The target is a MerR-family DNA-binding transcriptional regulator from Cytophagales: MVKEDNDIEKKYYSIGEVAQIFDVAPSLIRFWESHFEVIKPRKTKNGTRQYTKEDIDNLNTIYFLVKKKGYTLQGAKEVLQKKQQIADNTVQIINTLEKVKAFLEELKSKLK

The starting antibody Fv, with its heavy and light chains each numbered sequentially, is: VH: EVQLVQSGAEVKKPGASVKVSCKASGYTSTDDIMYWVRQAPGQGLEWIGEIYLGPGKPNFNEKFKSRATLTVDTSTSTAYLELSSLRSEDTAVYYCARGDDMEYWGQGTLVTVSS VL: DIQMTQSPSSLSASVGDRVTITCKASQNIYSVLAWFQQKPGKAPKGLIYSASTLESGVPSRFSGSGSGTDFTLTISSLQPEDFATYYCQQLFSKPLTFGQGTKVEIK

Folding the sequences together gives this model.
Amino acid sequence: MVKEDNDIEKKYYSIGEVAQIFDVAPSLIRFWESHFEVIKPRKTKNGTRQYTKEDIDNLNTIYFLVKKKGYTLQGAKEVLQKKQQIADNTVQIINTLEKVKAFLEELKSKLK
Amino acid sequence: EVQLVQSGAEVKKPGASVKVSCKASGYTSTDDIMYWVRQAPGQGLEWIGEIYLGPGKPNFNEKFKSRATLTVDTSTSTAYLELSSLRSEDTAVYYCARGDDMEYWGQGTLVTVSS
Amino acid sequence: DIQMTQSPSSLSASVGDRVTITCKASQNIYSVLAWFQQKPGKAPKGLIYSASTLESGVPSRFSGSGSGTDFTLTISSLQPEDFATYYCQQLFSKPLTFGQGTKVEIK
């Protein structure tokens, strides 16, 4: 058993930590937060932002498109929307395949 | 209120080092960034670098990277800028600043480098 | 590095005048720009962030606009206490760079 089991799990990152990951100013992180709906950090009662791993993954996509590829904000939003649609479609496909699998297993169980 | 209080003015010789302190008071946050900016007499503002007040590492403007050291003492909420190998062109008021948009500034520390 | 160029370098205006200061970035910084006011002998003070959003406690006569490369700070009715030097700063890319400043003098 890992003796620091709860300590190995970092669920939240501060704006400063996120800014250091991307080597940008916190103001840019807040700018992206305000323009991209997928970035929704929680705020503590002291007003401190808590970014999740999912927020960081989405910020990484935004960073690449805006900083490296020079996309307009609208262009980057469209890319993120297509990425979300692909992920949603994949989940729907998996769910459909599970239903088909269950149906085939039921048929198999009725064969003698 | 957020207050940043810096150490007093310094006079140094070329080749020496200077260490400027900046103490934050009025609130405490270990998840914030302290910026360092300087202003030479009669000139504009120049970003030196920053340090994450938690366990992060400092980042520098390349111009200063070889000569600047940024540290923080979290127990006292005090950040430090050390600049080595001073030259006369390093004469400036040195500011610390906080906030996501650098909106809170210390009063400034005049460092004069003269032979 | 992103260069920030302010215009004009200085201006004189009367109390009550509308004052406009421009700031141009050498490349697209979207709206990731702040404006600062610095009075003689004092540290800079934040006025505006994200190009157009006023910092808390800043009088409503100050406003900011622009995106991309061209930005404007406007003082709708200049007051005696607005005598200062104004700086823009981009926070889009490191190194974080400032404009050279615009000195506003009251006639």

All structures here are modeled, so every effect on binding is a prediction rather than a measurement.

What happens with light Y30W and V32W? Light Y30 rests against target F31, V66, T72 and L73 and hydrogen-bonds to the Y71 backbone, while light V32 meets target S27, L28 and F31.

The mutant is predicted to bind far more weakly, so the starting design remains the incumbent. No reliable pose emerges, perhaps because two bulky indoles cannot fit against this largely hydrophobic patch.

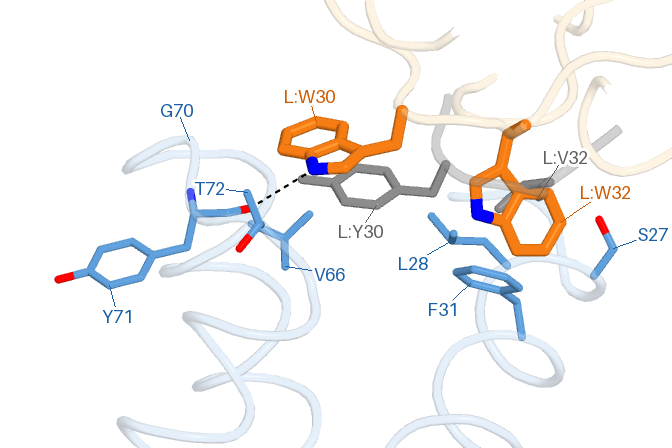
Light Y30W and V32W near target S27, L28, F31 and V66, with old side chains gray, new ones orange and target residues blue. These views use one predicted model apiece and draw its polar contacts as dashes; the text counts only contacts that most of the models share.

How do light F92Y and S93D fare? Light F92 contacts target L28, V66 and K67, and both its backbone and light S93 hydrogen-bond to that lysine.

Predicted binding is improved, and this mutant becomes the incumbent. Light Y92 keeps those contacts except target V66, while light D93 forms a salt bridge with target K67. The charge pair plausibly outweighs some lost contacts at light Y30 and heavy D100, though neither swap is tested alone.

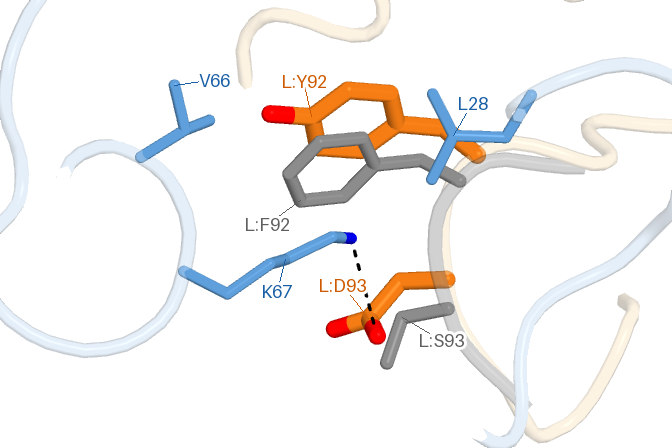
Light F92Y and S93D beside target L28, V66 and K67.

What follows from heavy K57R with light D93I? Heavy K57 lies against target Q20, and light D93 pairs with target K67.

This is a much poorer predicted binder, and the incumbent stays. Heavy R57 still meets target Q20, but light I93 only grazes target K67. Replacing the lysine's charged partner with a hydrocarbon is the likelier cause.

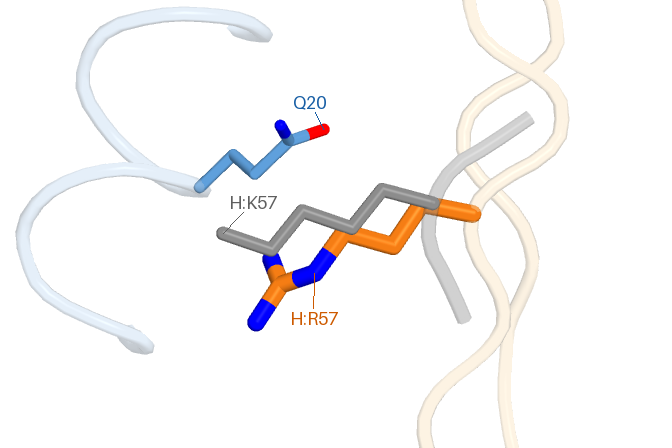
Heavy K57R beside target Q20.

What about heavy Y52H with light D93P? The tyrosine leans on target E17 and Q20, and the aspartate bridges to target K67.

The pair is predicted to weaken binding greatly and is discarded. With no dependable pose, the cause is uncertain: proline removes a charge and constrains the loop, while histidine offers less packing surface than tyrosine.

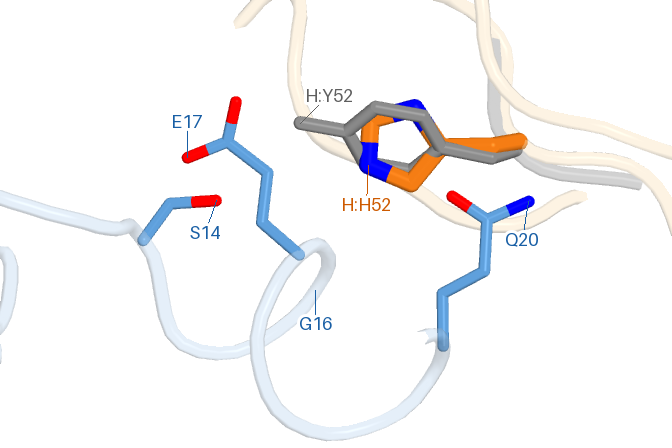
Heavy Y52H near target S14, G16, E17 and Q20.

How does light L91Y combine with light Y92F? Light L91 touches target A25, while light Y92 contacts target L28 and K67, its backbone hydrogen-bonding to the latter.

Predicted binding is reduced, so the incumbent stands. The pose shifts: light Y91 meets target S27, light F92 trades target L28 for V66, and heavy Y52 and N59 lose their respective contacts with target Q20 and D23. Since phenylalanine at light 92 was accommodated in the starting design, the larger ring at 91 may be displacing the antibody.

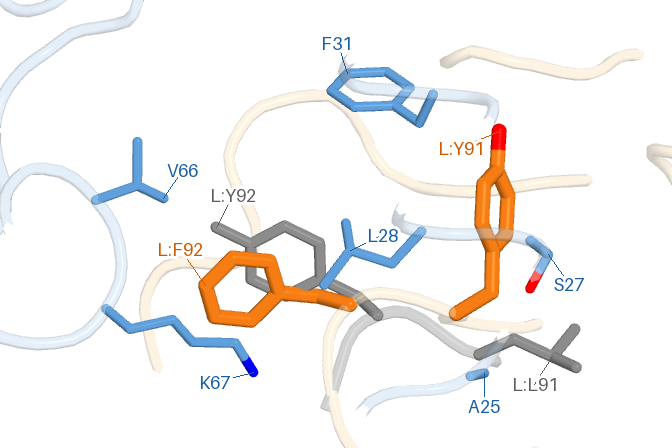
Light L91Y and Y92F near target A25, S27, L28, V66 and K67.

What do light S31N and D93S do together? Light S31 only brushes target F31, whereas light D93 holds the salt bridge to target K67.

The mutant is predicted to bind more weakly and is dropped. Light N31 sits more fully against target F31, but light S93 scarcely reaches target K67. The extra packing apparently cannot repay the lost charge pair.

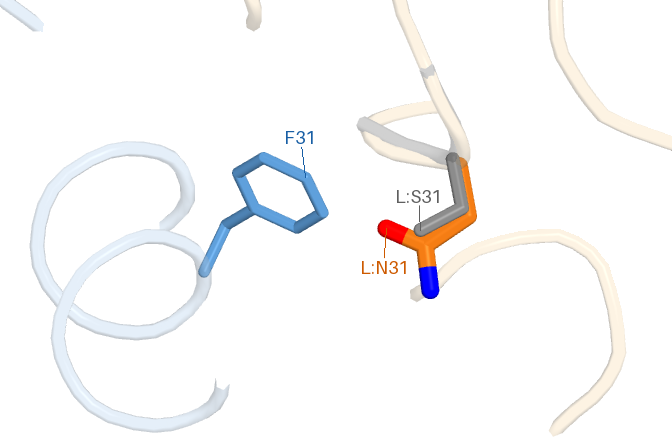
Light S31N beside target F31.

What is the effect of heavy Y35E with light Y30S? Heavy Y35 skims target P26, and light Y30 lies against target F31 and L73.

The swaps are predicted to be strongly deleterious, and neither is kept. Heavy E35 finds no lasting partner, light S30 hardly reaches the two hydrophobic residues, and the pose moves, bringing heavy D31 to target T48 and R49. Lost aromatic packing is a likely cost, though the new acid may contribute.

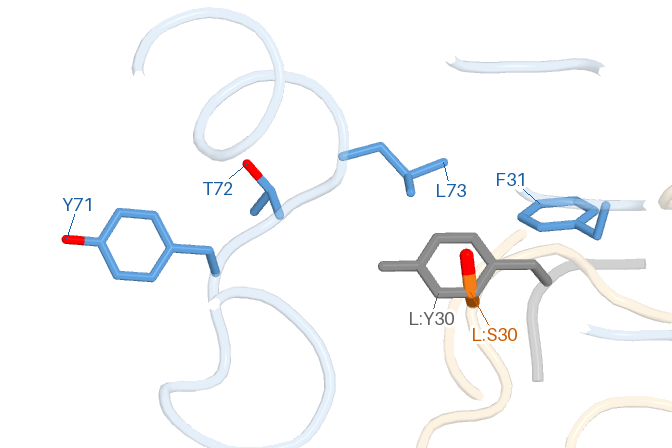
Light Y30S near target F31, Y71, T72 and L73.

Where do heavy S29Y and G54K lead? Neither original residue touches the target consistently.

Predicted binding is essentially unchanged, and the incumbent remains. Neither new side chain makes a stable contact, which probably explains why the added bulk and charge matter little.

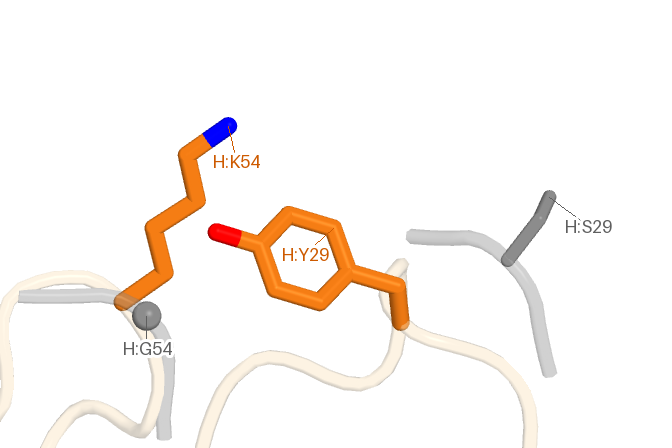
Heavy S29Y and G54K, with the old binder laid onto the new pose and no target residue near enough to draw.

What if heavy G54K comes with heavy P55S? Like the glycine, the proline has no regular target partner.

This pairing is predicted to strengthen binding and becomes the incumbent. Heavy S55 hydrogen-bonds to target Q20, and heavy K54 bridges to target E17, although it also approaches the like-charged target K10. Heavy D100 loses its salt bridge to target R30. Because heavy G54K brought no gain in the previous mutant, the serine may be what matters, supplying a hydroxyl and perhaps freeing the loop to position the lysine.

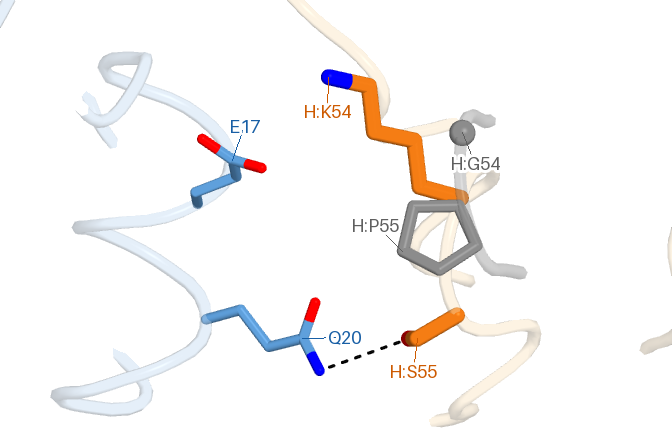
Heavy G54K and P55S beside target E17 and Q20.

How do light V32Y and Y49W compare with the incumbent? The valine nestles among target S27, L28 and F31, while the framework tyrosine just brushes target R30.

Predicted binding is sharply reduced, and both swaps are set aside. The complex has no trustworthy pose. As with tryptophan earlier, a ring at light 32 may be too large, although each came with a second swap.

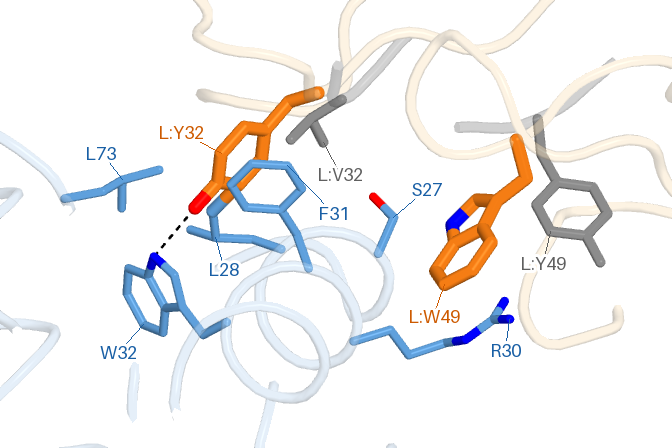
Light V32Y and Y49W near target S27, L28, R30 and F31.

What comes of heavy S55D with light K94G? Heavy S55 hydrogen-bonds to target Q20, while light K94 forms a salt bridge with target D23 and lies along V24.

The mutant is a far poorer predicted binder and is not retained. It cannot be placed on the target with confidence. Glycine removes both the lysine's charge and its packing surface, and the new aspartate might be repelled by target E17, so either swap could be responsible.

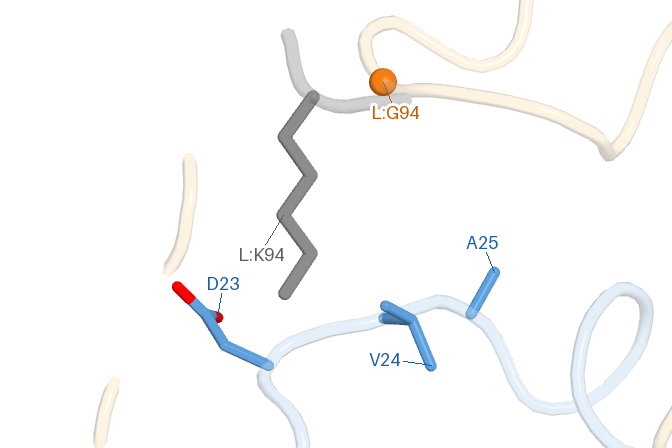
Light K94G beside target D23, V24 and A25.

How do heavy D101S and light D93E play out? Both aspartates make salt bridges, the heavy one to target R30 and the light one to target K67.

The pair is predicted to be about neutral, leaving the incumbent in place. Light E93 preserves its bridge, suggesting that either acid serves. Heavy S101 merely grazes target S27, but new packing of heavy D100 against target I15 and R30 may offset the lost charge pair.

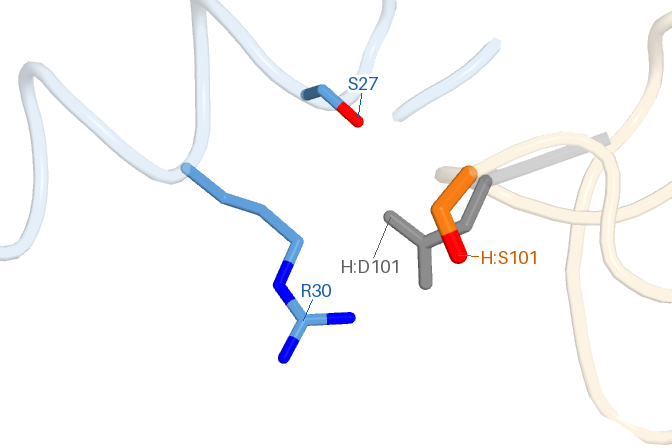
Heavy D101S near target S27 and R30.

And heavy S29G with heavy D101N? The serine has no persistent target contact, and the aspartate pairs with target R30.

Predicted binding is roughly unchanged, so the incumbent holds. Heavy G29 remains unengaged, while heavy N101 exchanges the salt bridge for a hydrogen bond to target S27. Heavy D100 again seems to compensate, contacting target I15 and R30 and forming a backbone hydrogen bond with S27.

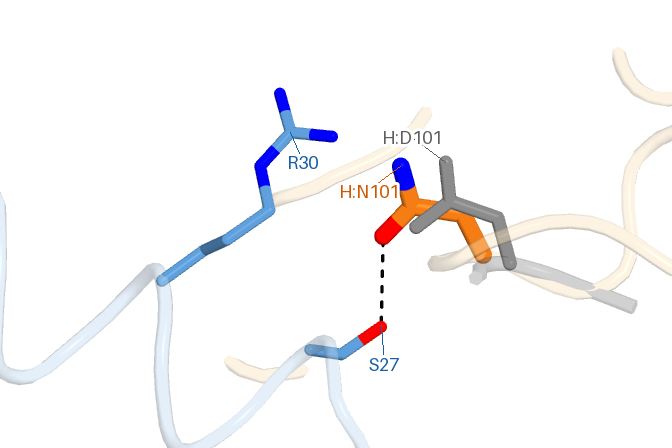
Heavy D101N near target S27 and R30.

What results from heavy S29N with light V32M? Heavy S29 lacks a steady partner, while light V32 contacts target S27, L28 and F31.

The mutant is predicted to bind much more weakly and is rejected. The contacts do not explain this: light M32 touches the same residues, heavy N29 stays unengaged, and polar contacts are even gained elsewhere. Since other swaps at heavy 29 were tolerated, the longer methionine is the likelier cause.

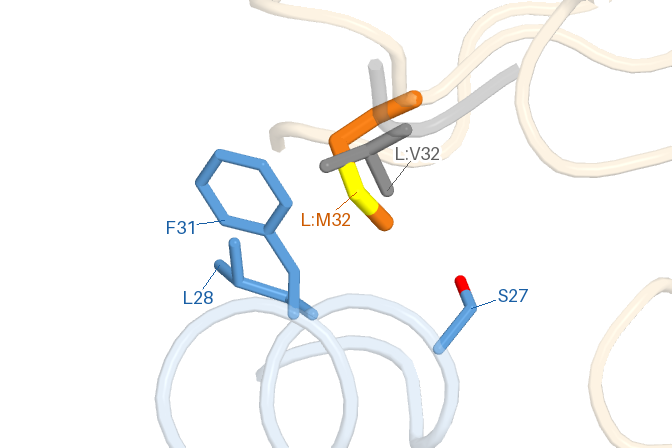
Light V32M against target S27, L28 and F31.

What do heavy D100E and light E55Q bring? Heavy D100 rests on target P26, and light E55 makes no sustained target contact.

They are predicted to be beneficial, and the mutant becomes the incumbent. Heavy E100 keeps target P26, adds I15 and forms a salt bridge with R30. The heavy T30 backbone gains a hydrogen bond to target S14, while heavy K54 leaves both target E17 and K10. Glutamate's extra reach is a plausible explanation, though an indirect contribution from light Q55 cannot be excluded.

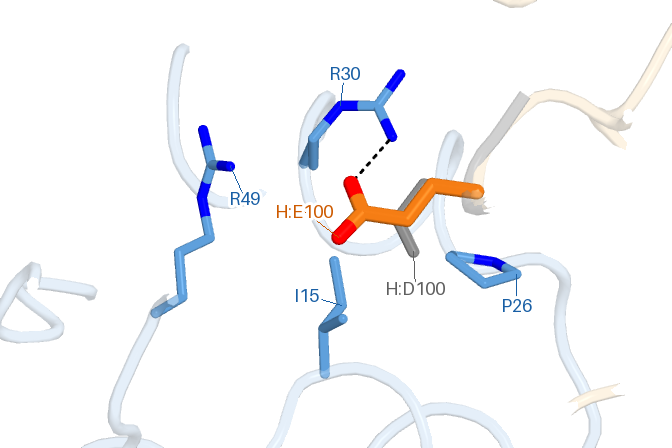
Heavy D100E among target I15, P26, R30 and R49.

How do heavy T30Y and D31S fare? The heavy T30 backbone hydrogen-bonds to target S14, and heavy D31 lightly touches target I15, G16 and P26.

The swaps are predicted to be roughly neutral and are not carried forward. Heavy Y30 has no stable contact, and heavy S31 only skims target S14, G16 and E17, suggesting that this edge of the interface contributes little.

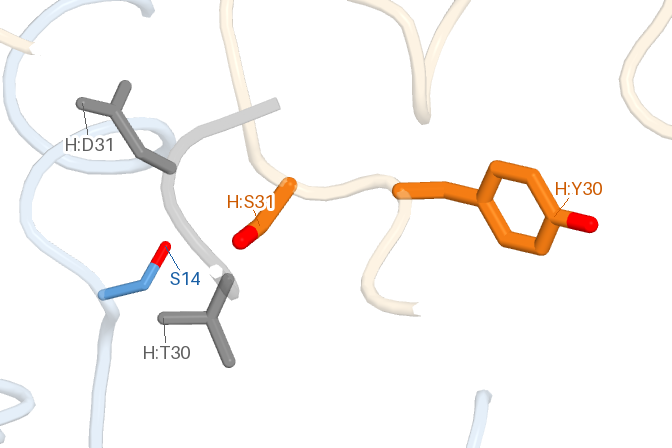
Heavy T30Y and D31S near target S14, with the old binder laid onto the new pose.

The best design overall carries heavy G54K, P55S and D100E with light E55Q, F92Y and S93D. Its interface is modeled confidently, and it is predicted to bind far more tightly than the starting design. Its sequence is: VH: EVQLVQSGAEVKKPGASVKVSCKASGYTSTDDIMYWVRQAPGQGLEWIGEIYLKSGKPNFNEKFKSRATLTVDTSTSTAYLELSSLRSEDTAVYYCARGEDMEYWGQGTLVTVSS VL: DIQMTQSPSSLSASVGDRVTITCKASQNIYSVLAWFQQKPGKAPKGLIYSASTLQSGVPSRFSGSGSGTDFTLTISSLQPEDFATYYCQQLYDKPLTFGQGTKVEIK

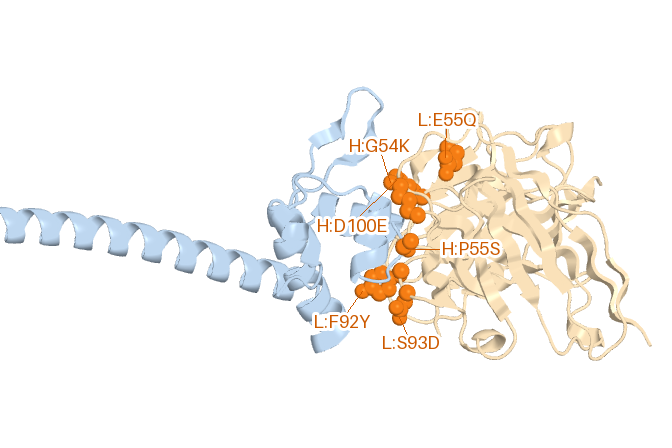
The whole final complex, with the target pale blue, the binder pale orange and side chains that differ from the start as orange spheres.

The predictions favor a closely fitted hydrophobic patch flanked by complementary charges, although paired swaps leave each residue's role an inference. The patch suits tyrosine at light 30 against target F31 and L73, compact valine at light 32 against target S27, L28 and F31, and leucine at light 91 against target A25. Light Y92 and heavy I33 add packing on target L28 and P26, respectively.

Around it, the models favor an acid at light 93 for target K67, lysine at light 94 for target D23, and glutamate at heavy 100 for target R30, with heavy Y52 and a small hydrogen-bonding serine at heavy 55 meeting target Q20. Heavy 29, 30, 31 and 101 appear more tolerant. The swaps to avoid are those that enlarge light 32 or 91, replace the tyrosine at light 30, or strip the charge from light 93 or 94.